The target is a putative ADA regulatory protein from Lactobacillales.

Target sequence: MSNHVWVTEIDYVLNQHYAENITLDELAARVHGSKSHLRHVYKAQTGITPQQKLVTIRLSHAEHQLTNSSHSVAQIGRAVGIPNTAYFIKLFKKHYGVSPLQYRLAN

Starting nanobody, numbered sequentially along the chain: DVQLVESGGGLVQPGGSLRLSCAYSGSISNLFIMDWYRQAPGKERELVAGIFIGSTPGADSTNYADSVKGRFTISRDSAKNTVYLQMNSLKPEDTAVYYCNADLVEDDEEYNYWGQGTQVTVSS

Folding the sequences together gives this model.
């Protein structure tokens, strides 16, 4: 399996299962590879780890729910797979420049 | 555990430049937030610059304290697991110990890791 195909397969799994507790072991099993090789190949091709990509995907879905639902910040964090609400707020603010609540109020 | 090793501090004249480095290693799979802080004598430690490590390189989200905007640039080299702080147009008030900080969550607990600090002195 080529390195490009591995990244595509990992991205597919991350996008389909972003709200679940995805382990590196589970990702490795799905592409029939080792954790070490998967981490190395993915980072070499994309510049980030699979876990870093997963968090970015989760934050993107959180952003969508903030503008398209009335769910609380805590409910959204849990729904996208970041159940520690304080850390969710911190990650969201680091990525988007404003807190989840500020984001909702401006949109 | 995450290990952070800072380097690049020193003595520089006003208007000069320095580049600080923070090499990170260890259990870094869940590392998304890295910051530079500084602490001048008799003052509280303050945030200088931060970077979100969850985007493609070159698209990282960054933030800066107002006092350093336009003069300092935070960046990273993910191949080397290193975050940089490029400090230009240095002023005496930039004199401080600069600390690298990493913030992450494992098993629903938040952990903050700090480097040892590197001294930056801006003096004529």
């Amino acid at each position: 399996m080529s390195n490009h195909v591995w990244v595509t397969e990992i991205d597919y799994v991350l996008n389909q299962h972003y709200a679940e507790n995805i382990t590196l072991d589970e990702l490795a099993a799905r592409v029939h590879g080792s954790k070490s090789h998967l981490r190395h190949v993915y980072k070499a091709q994309t510049g980030i780890t699979p876990q870093q990509k997963l968090v970015t995907i989760r934050l993107s879905h959180a952003e969508h729910q903030l503008t398209n639902s009335s769910h609380s910040v805590a409910q959204i964090g849990r729904a996208v797979g970041i159940p520690n609400t304080a850390y969710f707020i911190k990650l969201f603010k680091k990525h988007y420049g404003v807190s989840p609540l500020q984001y909702r109020l401006a949109n | 555990d995450v290990q952070l090793v800072e380097s690049g501090g020193g003595l520089v004249q006003p208007g000069g430049s320095l580049r600080l480095s923070c090499a990170y290693s260890g259990s870094i799979s869940n590392l998304f937030i890295m910051d530079w802080y500084r602490q001048a004598p008799g003052k509280e430690r303050e945030l200088v610059a931060g970077i979100f490590i969850g985007s493609t390189p070159g698209a990282d989200s960054t933030n800066y304290a107002d006092s350093v905007k336009g003069r300092f640039t935070i960046s990273r080299d993910s191949a080397k697991n290193t975050v940089y702080l490029q400090m230009n147009s240095l002023k005496p008030e930039d004199t401080a110990v600069y600390y690298c900080n990493a913030d992450l969550v494992e098993d629903d607990e938040e952990y903050n890791y700090w480097g040892q600090g590197t001294q930056v002195t801006v003096s004529s």

Every structure and outcome described here is a computational prediction, not a measurement.

## Mutant 1: Phe32→Asp and Phe52→Met

The binder's Phe32, in CDR1, rests against target Gln51, Gln52, Val55 and Leu91. Its Phe52, in CDR2, meets target Leu59, Lys94 and His95. After both substitutions, predicted binding falls sharply, and no reliable pose emerges. Losing two rings while putting a charge beside nonpolar residues is probably too costly. The starting design remains the baseline.

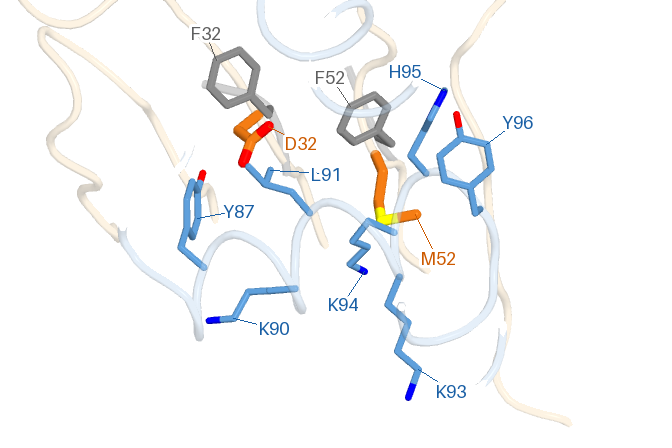
Phe32→Asp and Phe52→Met overlaid on the baseline pose, with old side chains gray, new ones orange, and target residues including Leu91, Lys94 and His95 blue. In every panel, a dashed line is a polar contact in that particular model; the text goes by what most predictions agree on, which may be fewer bonds.

## Mutant 2: Phe52→Ser and Asp103→Val

Binder Phe52 now changes along with CDR3's Asp103, which forms a salt bridge with target Lys90 and a backbone hydrogen bond to target Tyr87. According to the prediction, the pair makes the binder far worse at holding the target. Its placement becomes uncertain, and either the missing ring or the missing charge could be responsible.

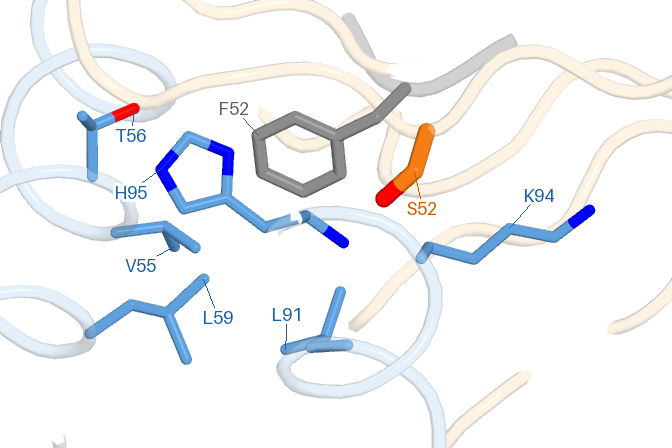
Phe52→Ser overlaid on the baseline pose, near target Leu59, Lys94 and His95.

## Mutant 3: Gly54→Tyr and Ser55→Trp

In CDR2, Gly54 makes a backbone hydrogen bond to target Thr56, while Ser55 grazes target Ile48, Thr56 and His95. Following these substitutions, the modelled complex shows severely impaired binding and no dependable arrangement. Two bulky rings may not fit where the loop runs so close to the target.

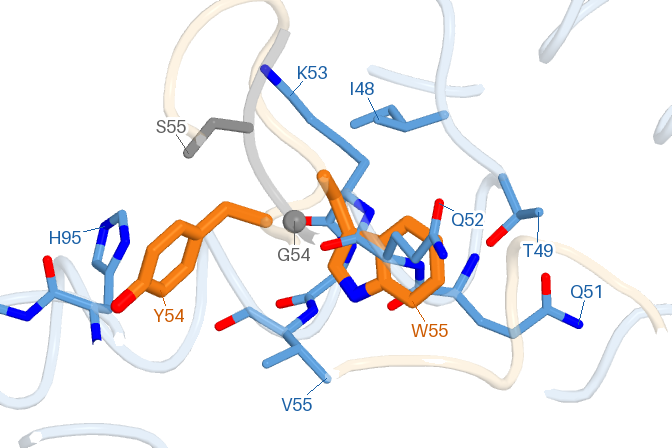
Gly54→Tyr and Ser55→Trp overlaid on the baseline pose, near target Ile48, Gln52 and His95.

## Mutant 4: Asp103→Asn and Glu110→Gln

Both of these CDR3 acids form salt bridges with target Lys90, and both become neutral amides. The predicted outcome is a steep decline in binding, with no clear pose. Since the side chains keep roughly their shape, negative charge near that lysine probably matters.

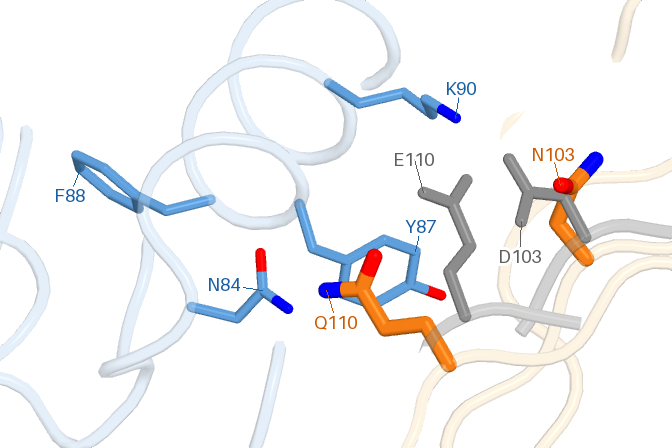
Asp103→Asn and Glu110→Gln overlaid on the baseline pose, near target Tyr87 and Lys90.

## Mutant 5: Phe32→Met

Binder Phe32, lying against target Gln51, Gln52, Val55 and Leu91, becomes a flexible methionine. Predicted binding improves, and this mutant becomes the baseline.

Met32 still touches target Gln52 and Val55. Binder Asn30 gains a hydrogen bond to target Thr49 and packs against target Gln51. Binder Asp108 gains a salt bridge to target Arg58, while binder Glu110 loses its bridge to Lys90. A pliable nonpolar chain may let the neighbouring residues settle more comfortably.

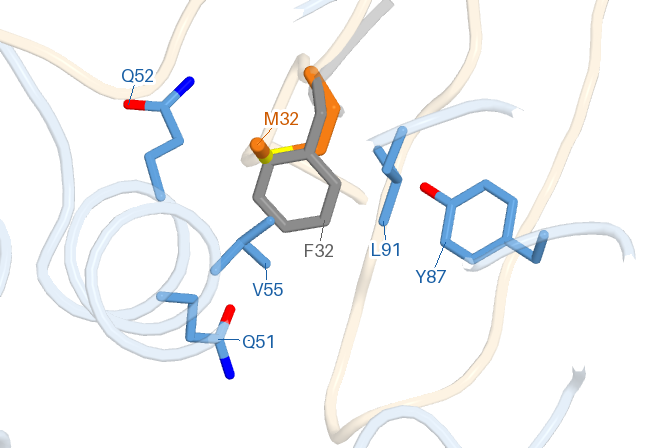
Phe32→Met beside target Gln51, Gln52, Val55 and Leu91.

## Mutant 6: Ile53→Glu

CDR2's Ile53 only brushes target Ile48 and Gln52. The prediction is that glutamate here makes the binder much worse at holding on, with no trustworthy pose. An acid at this spot may lose contact with water without finding a positive partner.

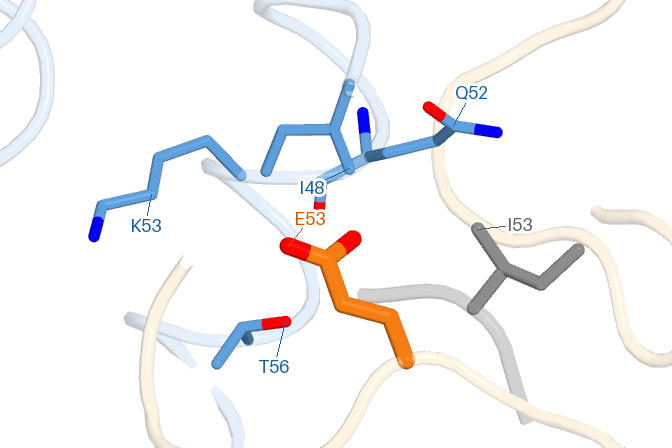
Ile53→Glu overlaid on the baseline pose, near target Ile48, Gln52 and Thr56.

## Mutant 7: Leu31→Ile and Val105→Leu

CDR1's Leu31 makes a backbone hydrogen bond to target Gln52, and in this baseline CDR3's Val105 just reaches target Gln51. With both substitutions, the complex shows improved predicted binding, so both are carried forward.

Ile31 keeps the backbone bond, while Leu105 packs against target Tyr87 and makes a backbone hydrogen bond to it. Binder Met32 now reaches target Leu91, and binder Ser29 gains a backbone bond to target Thr49, although the binder's Asn30 hydrogen bond and Asp108 salt bridge disappear. Leucine's longer reach may help, but neither substitution is tested alone.

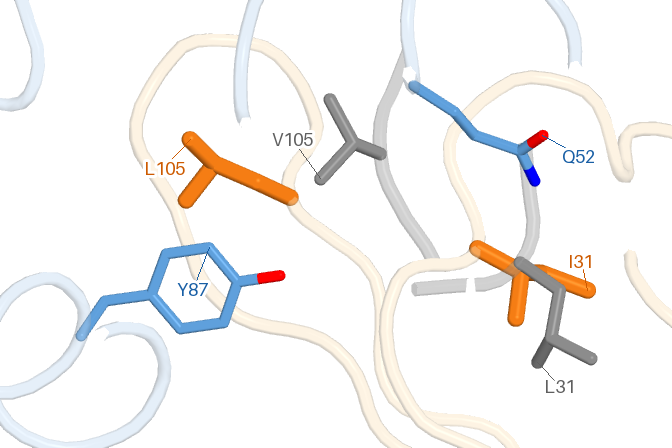
Leu31→Ile and Val105→Leu with target Gln52 and Tyr87.

## Mutant 8: Phe52→Ser

Binder Phe52, still against target Leu59, Lys94 and His95, becomes serine with no accompanying substitution. The computed outcome is a large decline in binding, and the pose is unresolved. A small polar side chain probably leaves bare the surface that the ring covers.

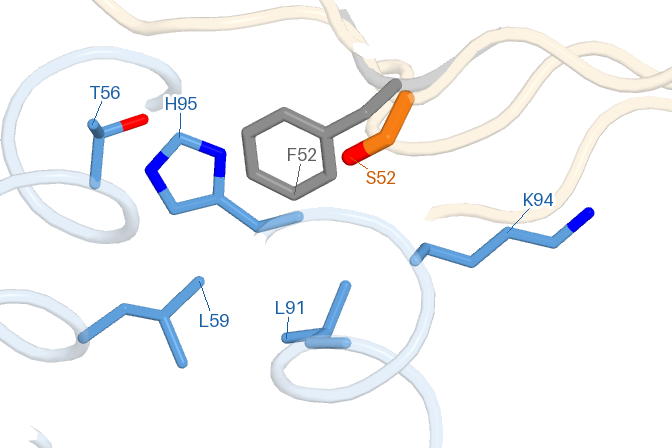
Phe52→Ser overlaid on the baseline pose, near target Leu59, Leu91, Lys94 and His95.

## Mutant 9: Ile31→Asn and Asp108→Gln

Binder Ile31 and Asp108 make backbone hydrogen bonds to target Gln52 and Asn84, respectively. Binding after these substitutions is predicted to be greatly reduced, with no convincing pose. Backbone bonds could in principle survive either swap, so the contacts alone don't explain the loss.

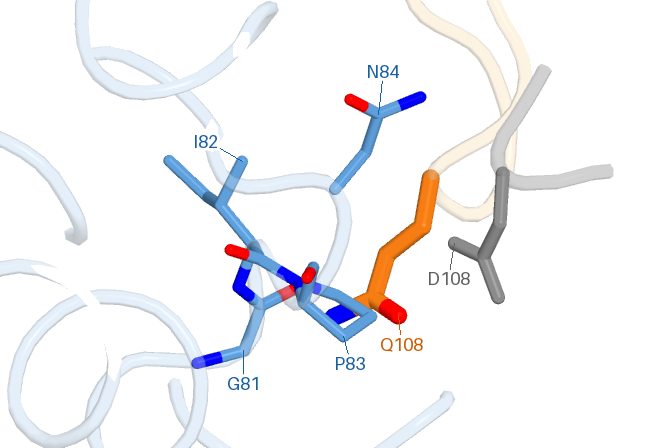
Asp108→Gln overlaid on the baseline pose, near target Pro83 and Asn84.

## Mutant 10: Phe52→Tyr

Tyrosine adds a hydroxyl to the binder ring that sits against target Leu59, Lys94 and His95. According to the prediction, this leaves the binder far less able to hold the target, and its position is uncertain. The site may lack either room or a hydrogen-bond partner for the polar tip.

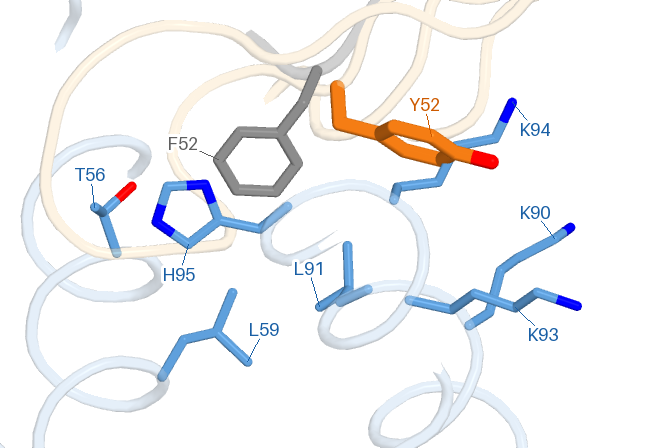
Phe52→Tyr overlaid on the baseline pose, near target Leu59, Lys94 and His95.

## Mutant 11: Phe52→Ile

Isoleucine offers those same target residues a branched nonpolar chain in place of the binder's ring. The modelled complex shows badly impaired binding and no reliable pose. Being hydrophobic is apparently not enough here, and phenylalanine's flat shape and reach probably count too.

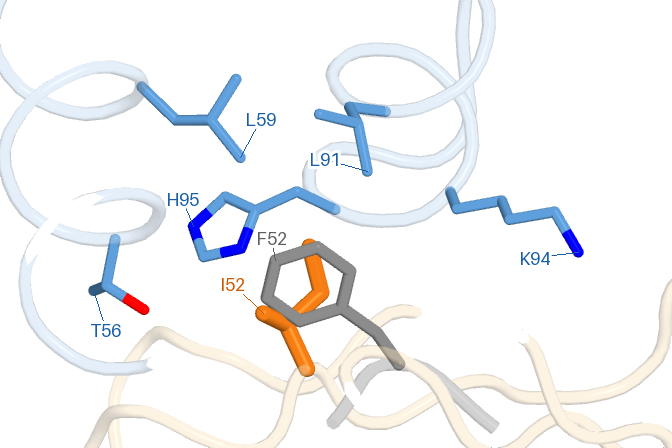
Phe52→Ile beside target Leu59, Lys94 and His95.

## Mutant 12: Phe52→Met and Asp108→Asn

Binder Phe52 gives way to methionine, and binder Asp108, with its backbone bond to target Asn84, becomes neutral. The expected outcome is a major decline in binding.

Met52 nevertheless touches target Leu59, Leu91, Lys94 and His95, and Asn108 hydrogen-bonds to target Asn21, Arg58 and the Ile22 backbone. Among other rearrangements, binder Ser29 and Gly54 lose their backbone bonds, and binder Met32 leaves target Leu91. The new contacts may not repay those losses, though the blame can't be divided between the substitutions.

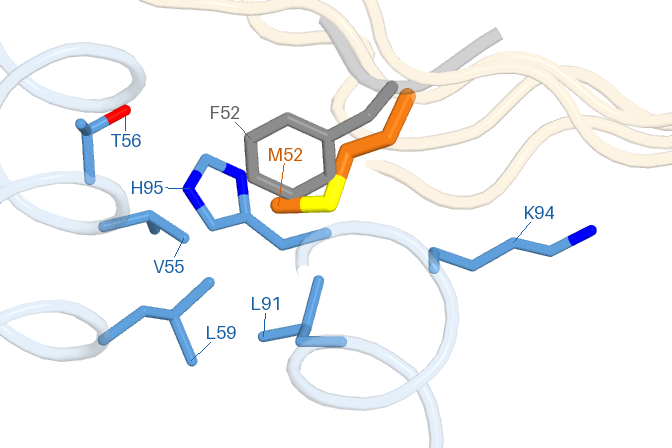
Phe52→Met among target Leu59, Leu91, Lys94 and His95.

## Mutant 13: Ile53→Asp and Asn112→Trp

Binder Ile53 lightly touches target Gln52, while CDR3's Asn112 has no lasting contact with the target. Predicted binding drops steeply after the two substitutions, leaving no clear pose. This fits mutant 6's suggestion that binder position 53 dislikes acids, although the bulky tryptophan could also contribute.

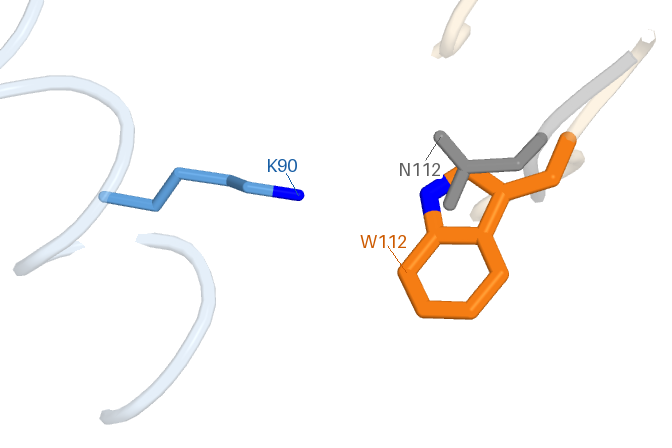
Asn112→Trp overlaid on the baseline pose, near target Lys90.

## Mutant 14: Glu110→Met and Asn112→Thr

In the current baseline, binder Glu110 leans on target Tyr87 and again pairs with target Lys90, while binder Asn112 has no steady partner. The prediction makes this mutant about as good at holding the target, and the baseline stays.

Met110 keeps the Tyr87 contact without the salt bridge, and Thr112 remains uninvolved. That bridge looks dispensable, perhaps because binder Asp103 also pairs with the lysine.

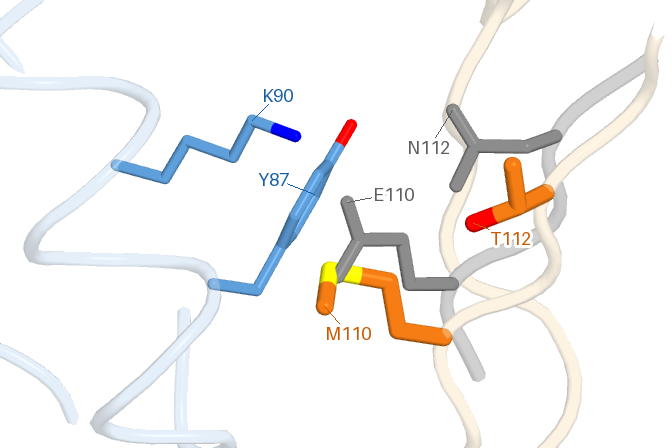
Glu110→Met and Asn112→Thr with target Tyr87 and Lys90.

## Mutant 15: Asn30→Asp and Thr56→His

Binder Asn30 packs against target Gln51, and the binder's own Thr56, in CDR2, skims target Thr46. Following both substitutions, the computed complex shows strongly impaired binding with no settled pose. Either the new charge or the larger ring might disturb the fit, but the contacts give no clear cause.

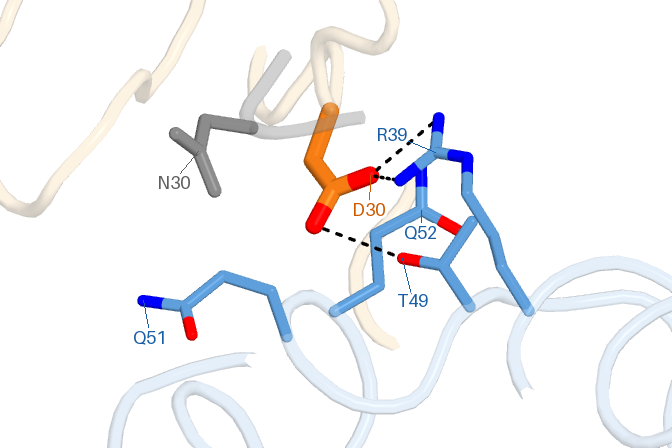
Asn30→Asp near target Arg39, Thr49, Gln51 and Gln52.

## Mutant 16: Ile33→Lys and Asp103→Gly

CDR1's Ile33 nestles against target Lys90, Leu91 and Lys94, and binder Asp103 pairs with that same Lys90. With both replaced, the predicted outcome is a large decline in binding.

The binder adopts a different pose, with Lys33 against target Tyr87 and Gly103 hardly reaching it. Adding a positive charge and removing a negative one beside the target's lysines probably makes the original fit unfavourable.

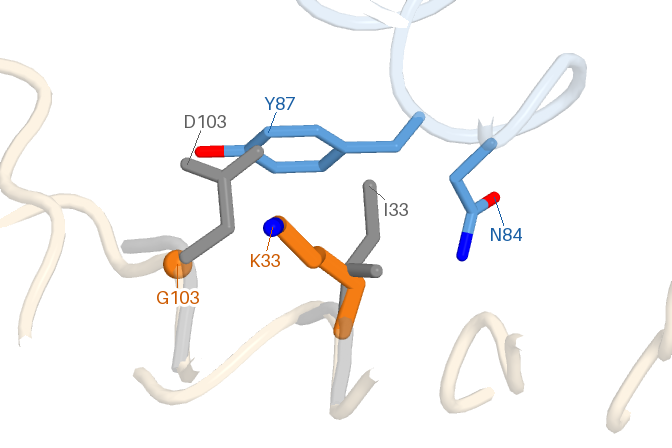
Ile33→Lys and Asp103→Gly near target Asn84 and Tyr87, with the old binder overlaid on the new pose.

## Mutant 17: Asp35→Ser and Leu104→Val

CDR1's Asp35 forms a salt bridge with target Lys94, while CDR3's Leu104 grazes target Tyr87. Modelled binding after these substitutions is much reduced.

The pose shifts: Ser35 hydrogen-bonds to target Lys93, Val104 has no steady contact, and binder Asn63 loses its hydrogen bond to target Lys94. The salt bridge plausibly keeps the binder aligned, though its effect isn't isolated.

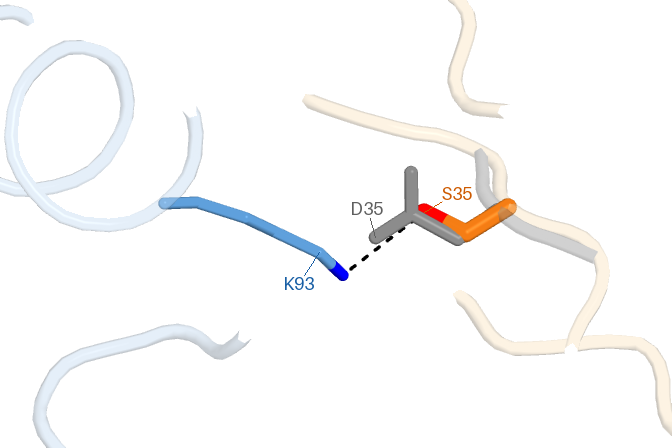
Asp35→Ser beside target Lys93, with the old binder overlaid on the new pose.

## Mutant 18: Ser29→Asp and Ile53→Gln

Binder Ser29 makes a backbone hydrogen bond to target Thr49, and binder Ile53 brushes target Gln52. According to the prediction, the pair makes the binder better at holding the target, and both join the baseline.

Asp29 keeps the backbone bond, packs against Thr49 and adds a salt bridge to target Arg39. Gln53 only skims target Ile48 and Gln52, and binder Arg76 loses its hydrogen bond to the target's Gly47 backbone. The new charge pair is a plausible source of the gain, but either substitution could contribute.

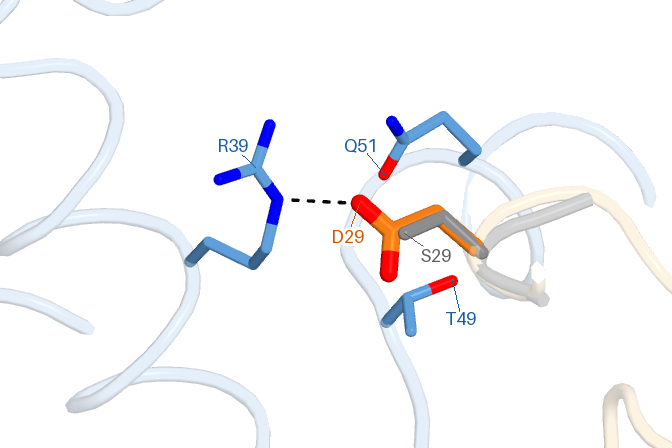
Ser29→Asp with target Arg39, Thr49 and Gln51.

## Mutant 19: Ile28→Arg

CDR1's Ile28 makes glancing contact with target Lys43 and Gln52. With arginine there, the complex shows greatly impaired predicted binding, so the baseline stays.

Arg28 finds no stable partner, although binder Arg76 regains its bond to target Gly47. These contacts don't explain the drop. Isoleucine may support the loop's shape, or arginine may be repelled by target Lys43.

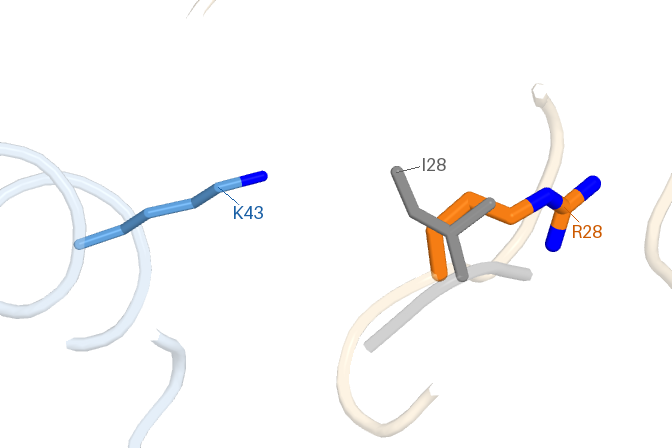
Ile28→Arg near target Lys43.

## What this target wants

The best design is mutant 18, which carries Ser29→Asp, Leu31→Ile, Phe32→Met, Ile53→Gln and Val105→Leu. Its interface is confidently modelled, and its predicted binding is far better than the starting design's.

Final sequence: DVQLVESGGGLVQPGGSLRLSCAYSGSIDNIMIMDWYRQAPGKERELVAGIFQGSTPGADSTNYADSVKGRFTISRDSAKNTVYLQMNSLKPEDTAVYYCNADLLEDDEEYNYWGQGTQVTVSS

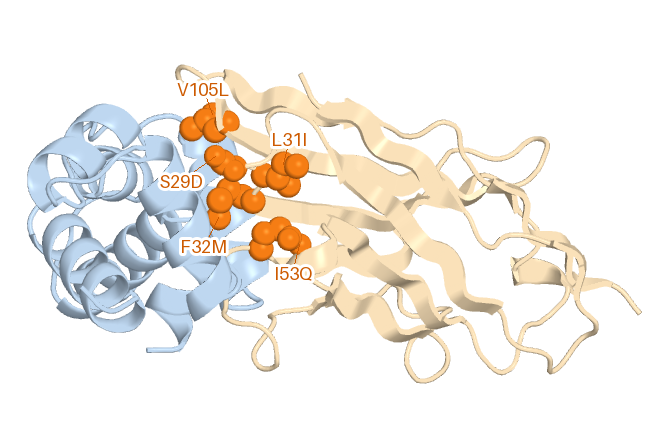
The final complex, with the target pale blue, the binder pale orange and the substituted side chains as orange spheres.

The predictions favour a nonpolar centre against the target's helices. Keep binder Phe52 on target Leu59, Lys94 and His95, since serine, tyrosine and isoleucine each fare far worse. Flexible methionine suits binder position 32, beside target Val55 and Leu91. The best design also keeps Ile33 against target Leu91 and places Leu105 on target Tyr87.

Around that centre, they favour acids facing the target's positive charges: binder Asp29 with Arg39, Asp35 with Lys94 and Asp103 with Lys90, though this evidence comes from paired substitutions. Binder position 110 appears able to do without its charge.

They argue against an acid at binder position 53 and arginine at 28 and, less directly, against lysine at 33 and bulky rings at 54 and 55 together.